The target, an HK97 gp10 family phage protein from Megasphaera: MERVLQGFAGGGKVQSAIKQASRRAAITARKAGAQEIRSMYTIKAGDLKSAAVIKPDALGTTIHIRGPEEPVTKYKATRRRKGIFVSIKKGSGSIVPRSFDMPGRGFAAREGRPRYPVTGLFGPAVPQLYGNPAVVARMTDEGMAMYEKRLMHELERLAGG

The starting design, a 63-residue minibinder: MSELEEFREAFKKALEEGKEIKFAVFRIPADTGEIYIAFYAEDKDGKDPTSAIFKIKGKEEEE

This is the structural model for those sequences.
């Protein structure tokens, strides 16, 4: 593919079209990934796009997905009589053993019978959510489809013009 | 085993070992339209890093 395109295309206009197509594909893939994540996980939506930064360069376009493990309060987490109910994936959830609300500090759990040590309750980091196979598959399919569509459109425009 | 399945296996193994996924990268090369994913994971102490890159879709050699 690469050598064939370089052999037939030549010139900056075709190279720009290839670069533009990869950028549009990455934007589409990120949107598709976020939509799939929201269909599967209880995460509050505001952090998904901000954690996934689009970085175009001369060789392609990269989605960088970074972030720490998220407190369970970024997911569905509620105080119940027997502890903290946490649901990371839609349709599932349970009360975390030995869990409690630390007012002003968030939800936590004791590691065992002793009162200490205490560990904060966290769900997956955003990079882990985007790594889910269904999310990756959707990003790949929609990203590739957009790349091909956009590249063909730009090449047709250049040939007509 | 497909490269997407190899990704799934590596990612799953890192999570089963209790590692934290520190970042992931999804990349579409400008010239080939191939798609890659990479991840970086380490334990909470940063002592046992795992990183890998996989080509998860491309037009090479059509299955």

The site combined an exposed strand edge with neighboring helices. The binder's first strand paired with the target's backbone at Thr61, Ile63 and Ile65, near the target's charged Asp57, Arg66 and Glu69. The binder's first helix lay against target Gln128, Gly131, Pro133 and Val136, and its other strands reached target Thr140 and Met144.

All structures here were modeled, so every effect on binding is a prediction rather than a measurement. Each round edited the binder and was compared with the baseline, the best design up to that point.

## Round 1: Ala30Lys

Ala30Lys changed a loop residue that rested on target Ile18 and Leu59, its backbone hydrogen-bonded to target Leu59 and Tyr147. The variant was predicted to bind far worse and was dropped. It could not be placed reliably on the target, perhaps because a long, charged side chain did not fit this close, largely nonpolar spot.

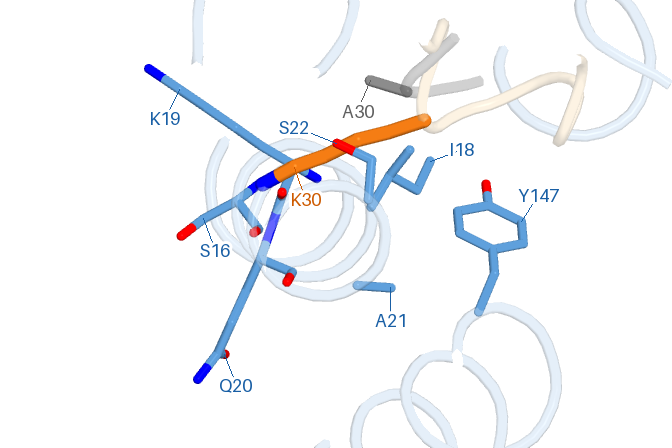
Ala30Lys laid onto the baseline's pose, with the old side chain gray, the new one orange, and target residues including Ile18, Ser22 and Tyr147 blue. Here and below, any dashes link polar atoms that lie close in one sampled model; the description keeps to bonds found in a majority of the models.

## Round 2: Lys22Thr

Lys22Thr replaced a first-strand lysine that only grazed target Arg66, Gly67 and Pro127. Due to this edit, the modeled interaction was undermined, and the baseline stayed. No dependable binding arrangement emerged, a result that the lysine's faint contacts did not explain.

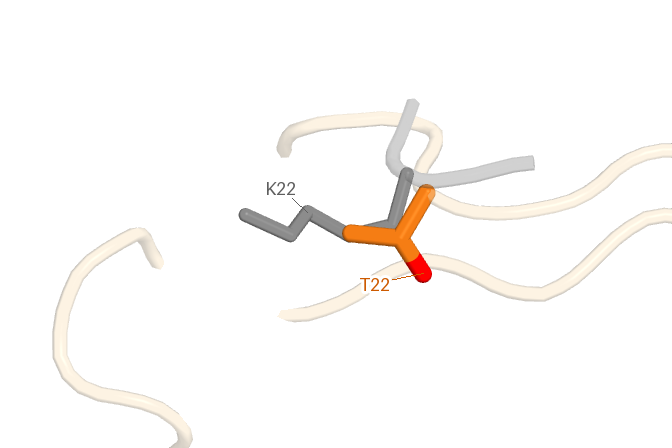
Lys22Thr, with no target residue near enough to be drawn.

## Round 3: Ala24Val

Ala24Val enlarged a strand residue whose contact was a backbone hydrogen bond with target Ile65. Predicted binding after the edit improved, and the variant became the baseline. Val24 kept that bond and added packing against target Ile65 and Pro127. Valine suits strands, and its extra methyl groups probably covered hydrophobic surface that alanine had left open.

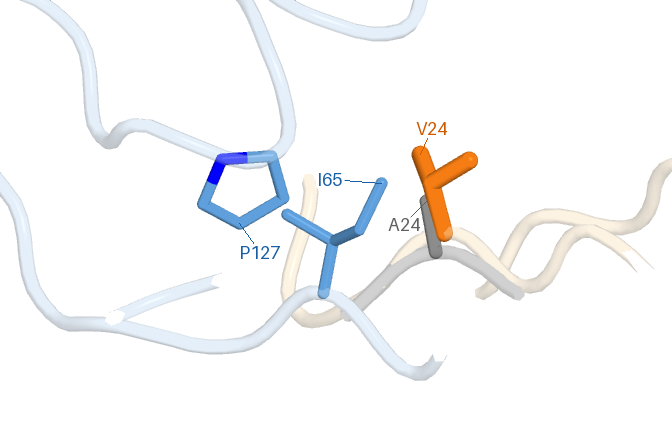
Ala24Val beside target Ile65 and Pro127.

## Round 4: Ala30Val + Lys59His

Binder Ala30 now touched target Ile18 and Lys19, while binder Lys59, in the tail, had no lasting contact. Ala30Val + Lys59His was evaluated for its effect on binding, and the prediction was unfavorable, so neither edit was kept. Val30 retained the backbone bonds and lay against target Ile18 and Leu59, while His59 brushed target Asp141. Extra bulk in the loop may have hurt, but the pair did not isolate it.

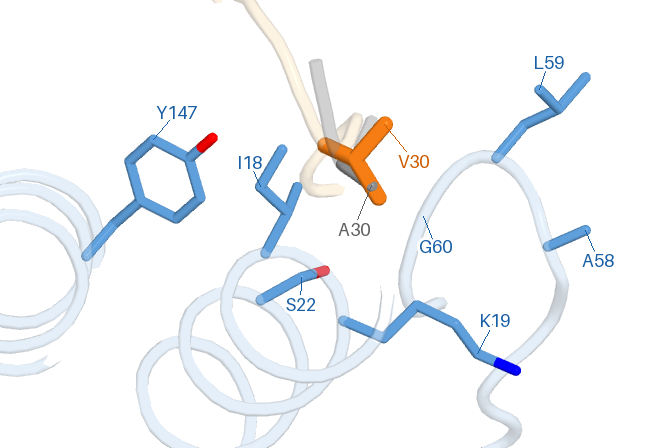
Ala30Val among target residues including Ile18, Lys19, Leu59 and Tyr147.

## Round 5: Lys22Phe + Phe26Arg

Binder Lys22 was peripheral, whereas Phe26 paired with the backbone of target Ile63 and nestled among target Ile63, Ile65, Val136 and Met139. For predicted binding, Lys22Phe + Phe26Arg was severely detrimental, and it was discarded. Modeling gave no trustworthy complex. Burying a charge among hydrophobic residues was a plausible cause, though losing Lys22 may have contributed.

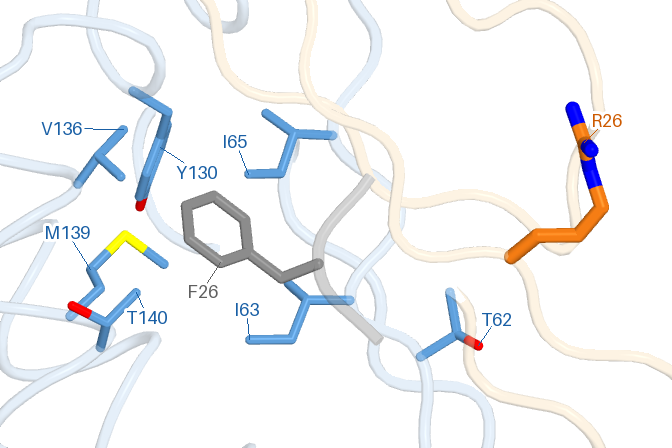
Phe26Arg laid onto the baseline's pose, near target Ile63, Ile65, Val136 and Met139.

## Round 6: Arg8Ile + Ile28Thr

Arg8, on the binder's helix, leaned on target Pro133. Binder Ile28 packed against target Ala25 and Ala26, with backbone hydrogen bonds to target Ser22 and Thr61. The Arg8Ile + Ile28Thr variant was expected to bind far worse and was set aside. Its position on the target was uncertain. Threonine may have been too small and polar for the alanine patch, although either edit could have been responsible.

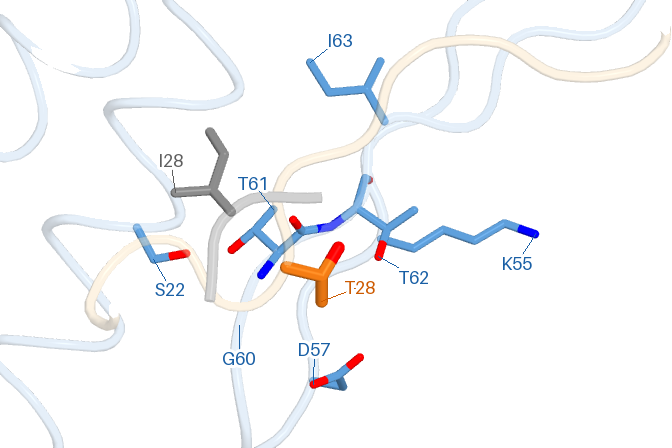
Ile28Thr laid onto the baseline's pose, near target Ser22, Thr61 and Ile63.

## Round 7: Lys22Phe + Ile28Gly

Lys22Phe + Ile28Gly changed the binder's lightly engaged lysine and the isoleucine covering target Ala25 and Ala26. Due to the pair, the computed interaction was greatly undermined, and the baseline stood. No convincing bound structure was found. Glycine would remove side-chain packing and loosen the strand, but its share of the loss could not be separated from that of Phe22.

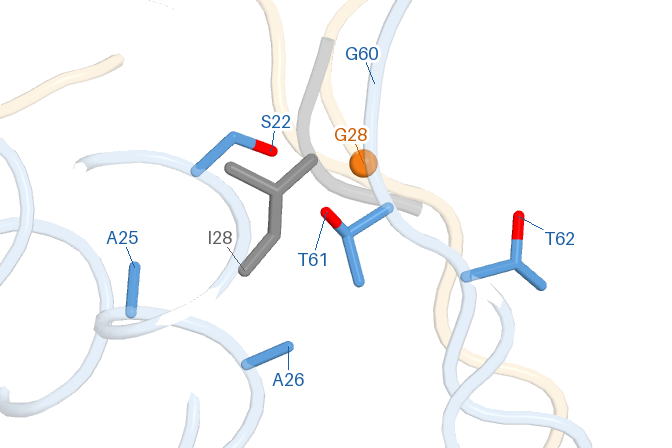
Ile28Gly laid onto the baseline's pose, near target Ala25, Ala26 and Thr61.

## Round 8: Phe23Ile + Ala30Phe

Binder Phe23 lay against target Arg66, and binder Ala30 against target Ile18 and Lys19. Predicted binding after Phe23Ile + Ala30Phe was sharply reduced, and both edits were rejected. The binder had no well-defined placement. Every larger residue tried at position 30 had accompanied a loss, suggesting limited room, though only lysine was tested alone.

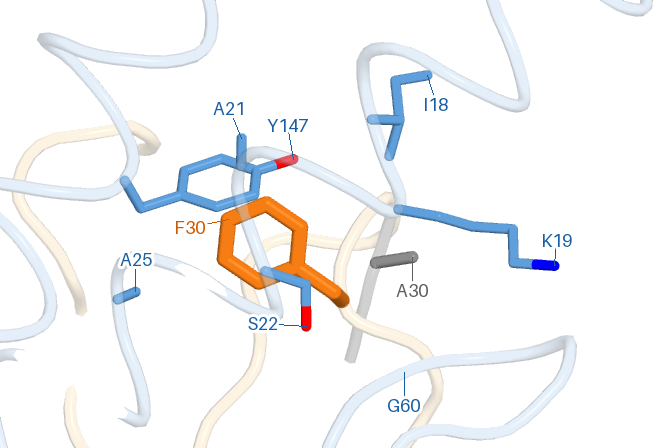
Ala30Phe laid onto the baseline's pose, near target Ile18, Lys19, Ser22 and Tyr147.

## Round 9: Glu20Lys + Pro29Gly

Binder Glu20 sat against the like-charged target Glu69, and binder Pro29 skimmed target Ser22, Leu59, Gly60 and Tyr147. When Glu20Lys + Pro29Gly was evaluated, the binding prediction was favorable, and both edits entered the baseline.

Lys20 formed a salt bridge with target Glu69, while Gly29 made only glancing contact. Elsewhere, binder Phe26 gained contact with target Ala29, binder Ile28 lost its bond to target Ser22, and binder Ile56 left target Thr140. Turning repulsion into attraction was the most evident explanation, but neither edit was tested alone.

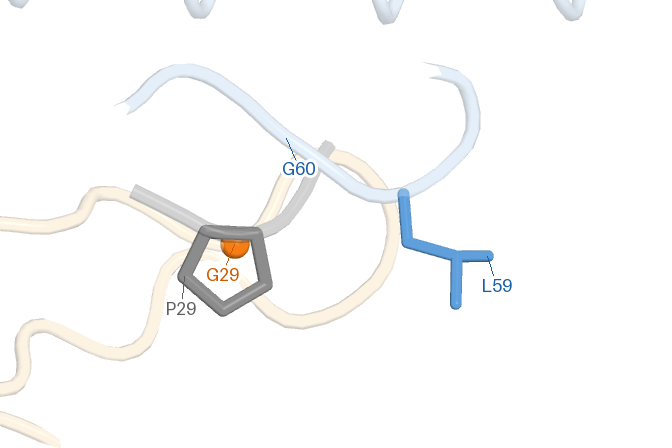
Pro29Gly beside target Leu59 and Gly60.

## Round 10: Arg27Pro + Glu62Asn

Binder Arg27 made a salt bridge with target Asp57, touched target Gly60, and hydrogen-bonded to target Thr62 and the Leu59 backbone. Glu62, in the binder's tail, had no stable partner. For predicted binding, Arg27Pro + Glu62Asn was strongly detrimental, and it was not retained. The complex could not be modeled with confidence, leaving it unclear whether the lost arginine contacts, the tail edit or their combination mattered.

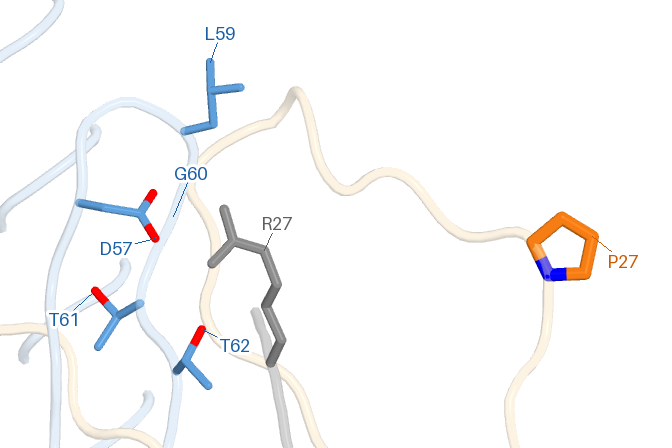
Arg27Pro laid onto the baseline's pose, near target Asp57, Leu59 and Thr62.

## Round 11: Glu6Lys + Lys59Phe

Neither Glu6 in the binder's helix nor Lys59 in its tail touched the target consistently. The Glu6Lys + Lys59Phe variant was predicted to bind about equally, so the baseline was kept. Lys6 stayed out of the interface, while Phe59 reached target Met1, Tyr147 and Glu148. The cost of ordering a flexible tail may have offset that new packing.

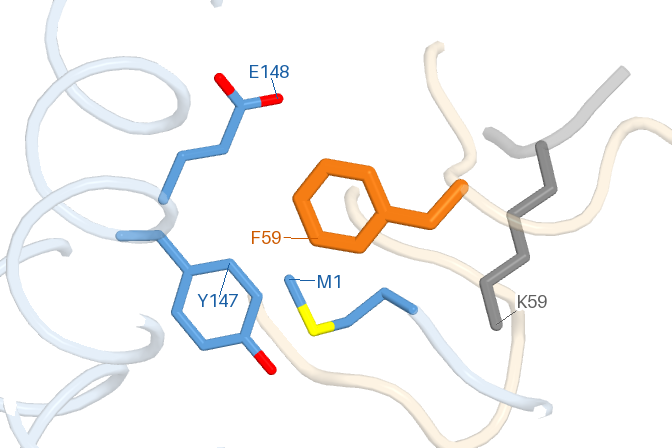
Lys59Phe with target Met1, Tyr147 and Glu148.

## Round 12: Leu4Phe + Phe23Glu

Leu4, on the binder's helix, touched target Val136, and binder Phe23 rested on target Arg66. Due to Leu4Phe + Phe23Glu, the predicted interaction was reinforced, and both edits were carried forward.

Phe4 spread across target Pro133, Val136 and Ala137, and binder Phe7 also gained contact with that proline. Glu23 stayed against target Arg66, adding a salt bridge to it and a hydrogen bond to target His64. Broader hydrophobic coverage and complementary charge could each have helped.

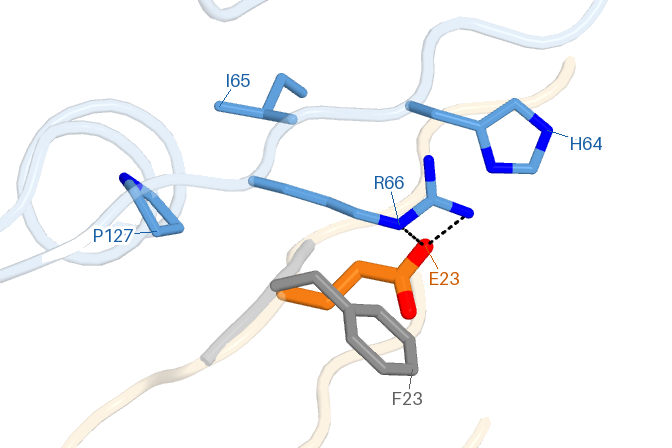
Phe23Glu with target His64, Ile65, Arg66 and Pro127.

## Round 13: Arg27Pro

Arg27Pro, now alone, replaced the arginine that engaged target Asp57, Leu59, Gly60 and Thr62. Predicted binding after the edit was essentially unchanged, and the baseline kept arginine. Pro27 touched only target Thr62. Binder Glu23 and Val25 lost their contacts with target His64, and binder Ile28 its contact with target Tyr147.

The arginine's polar bonds thus seemed dispensable here, perhaps because water competes for such groups. The loss in round 10 may have depended on Glu62Asn or on the earlier baseline.

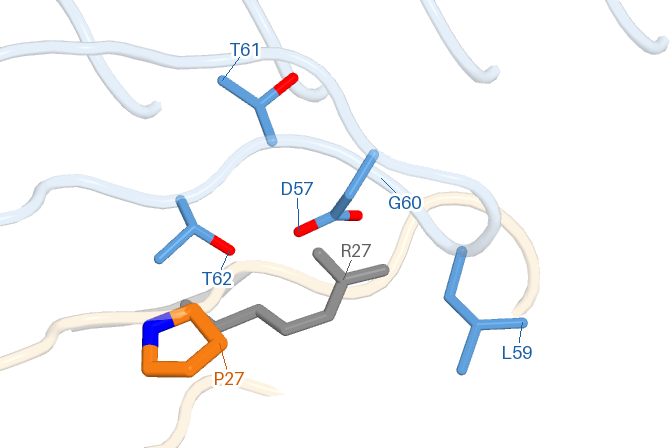
Arg27Pro beside target Asp57, Leu59, Gly60 and Thr62.

## Round 14: Ile21Lys + Lys22Asn

Binder Ile21 packed against target Pro127 and Gln128, while neighboring Lys22 remained at the fringe. Ile21Lys + Lys22Asn was evaluated, and the computed effect on binding was highly unfavorable, so the pair was dropped. No reliable binding mode remained. A charge at position 21 may have spoiled nonpolar packing, although replacing Lys22 alone had also been costly.

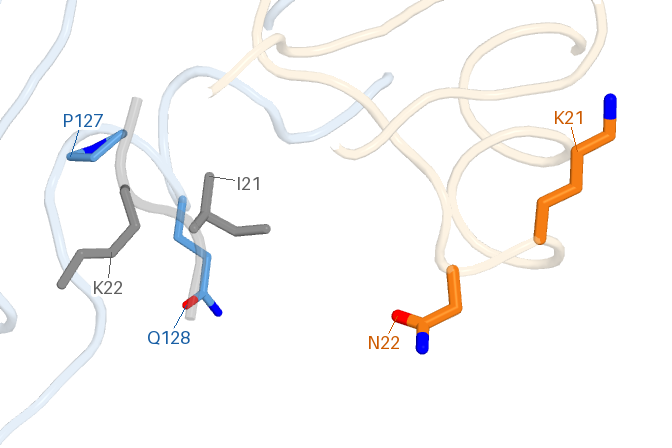
Ile21Lys + Lys22Asn laid onto the baseline's pose, near target Pro127 and Gln128.

## Round 15: Phe26Tyr

Phe26Tyr added a hydroxyl to the ring lying among target Ala29, Ile63, Met139 and Thr140. For predicted binding, the edit was about neutral, and phenylalanine stayed. Tyr26 preserved the strand pairing and most of the packing, and hydrogen-bonded to target Thr140 and the backbone of target Met139 and Thr140. Binder Ile28 lost contact with target Tyr147. The new bonds may merely have repaid the cost of taking the hydroxyl out of water.

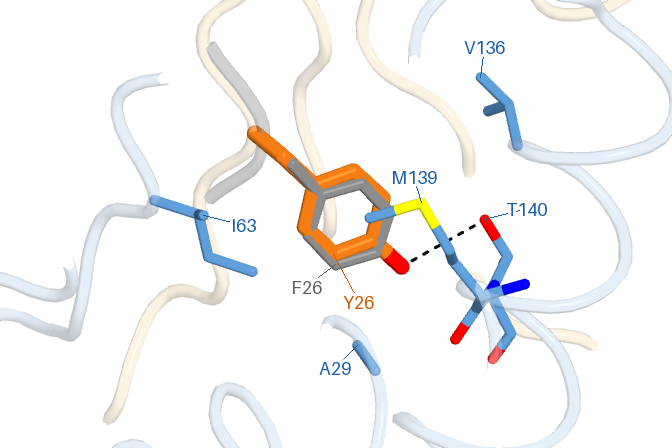
Phe26Tyr among target Ala29, Ile63, Val136, Met139 and Thr140.

## Round 16: Phe4Ile + Glu34Ile

Binder Phe4 covered target Pro133, Val136 and Ala137, while Glu34, on the binder's second strand, just reached target Met144. The Phe4Ile + Glu34Ile variant was predicted to bind worse and was not adopted. Ile34 remained marginal, and Ile4 made no sustained contact. Binder Phe7 also lost target Pro133, and binder Val25 lost target His64. Isoleucine's shorter reach at position 4 seemed the likelier cause, though it was not isolated.

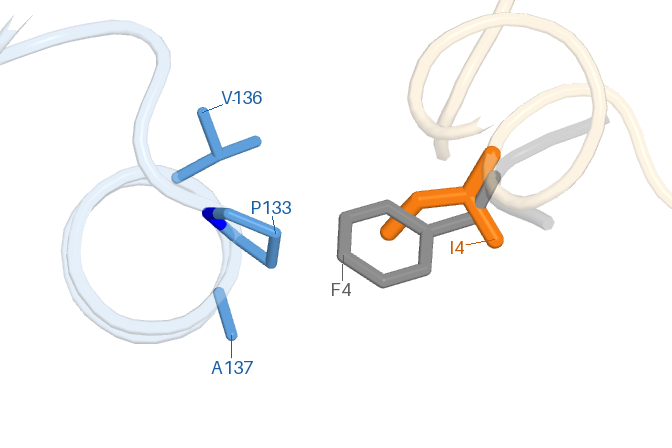
Phe4Ile with target Pro133, Val136 and Ala137.

## Round 17: Ile21Thr

Ile21Thr changed the strand residue resting on target Pro127 and Gln128. Due to this edit, the modeled interaction was badly undermined, and isoleucine was retained. The variant found no clear seat on the target. Threonine is branched like isoleucine but smaller and polar, so nonpolar bulk was probably what this position needed.

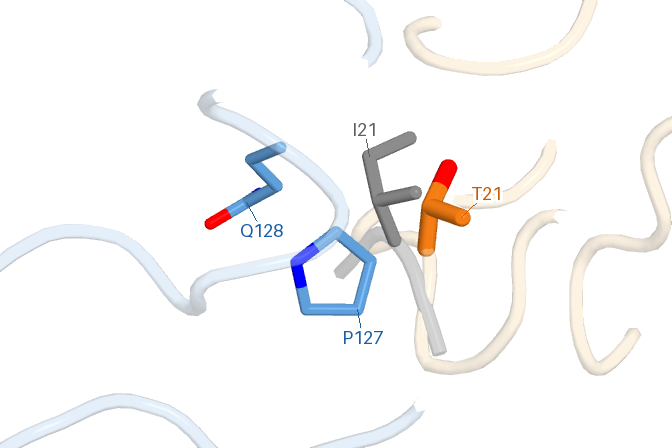
Ile21Thr beside target Pro127 and Gln128.

## The final design and what the target wants

The best design overall: MSEFEEFREAFKKALEEGKKIKEVVFRIGADTGEIYIAFYAEDKDGKDPTSAIFKIKGKEEEE

It carried Leu4Phe + Glu20Lys + Phe23Glu + Ala24Val + Pro29Gly and was predicted to bind far better than the start, with a confidently modeled interface.

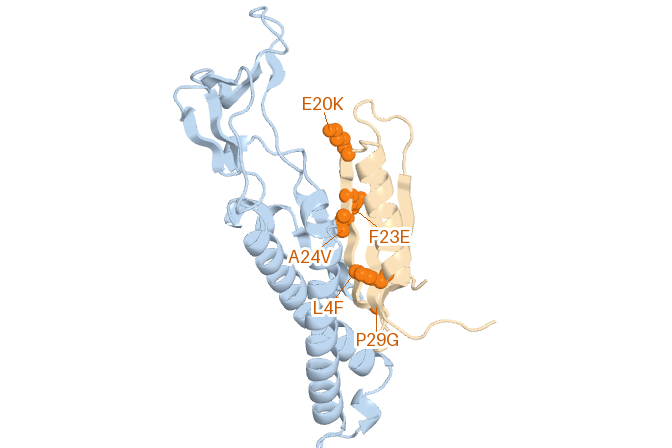
The whole final complex, with the target pale blue, the binder pale orange, and side chains that differ from the start as orange spheres.

The predictions favored a binder strand paired with the target's backbone through positions 24, 26 and 28 and lined with hydrophobic side chains: isoleucine at 21, valine at 24, an aromatic ring at 26 and probably isoleucine at 28. On the binder's helix, they favored phenylalanine at 4, over target Pro133, Val136 and Ala137. They also favored complementary charges, with binder Lys20 facing target Glu69 and binder Glu23 facing target Arg66. These last three preferences, like glycine at 29, rested on paired edits.

The predictions argued for keeping binder Ala30 small and leaving binder Lys22 in place despite its sparse contacts. They argued against a polar residue at 21 and, less directly, against a charge at 26 or a small or polar residue at 28. Extra contacts from the tail or from a hydroxyl at 26 brought no predicted gain.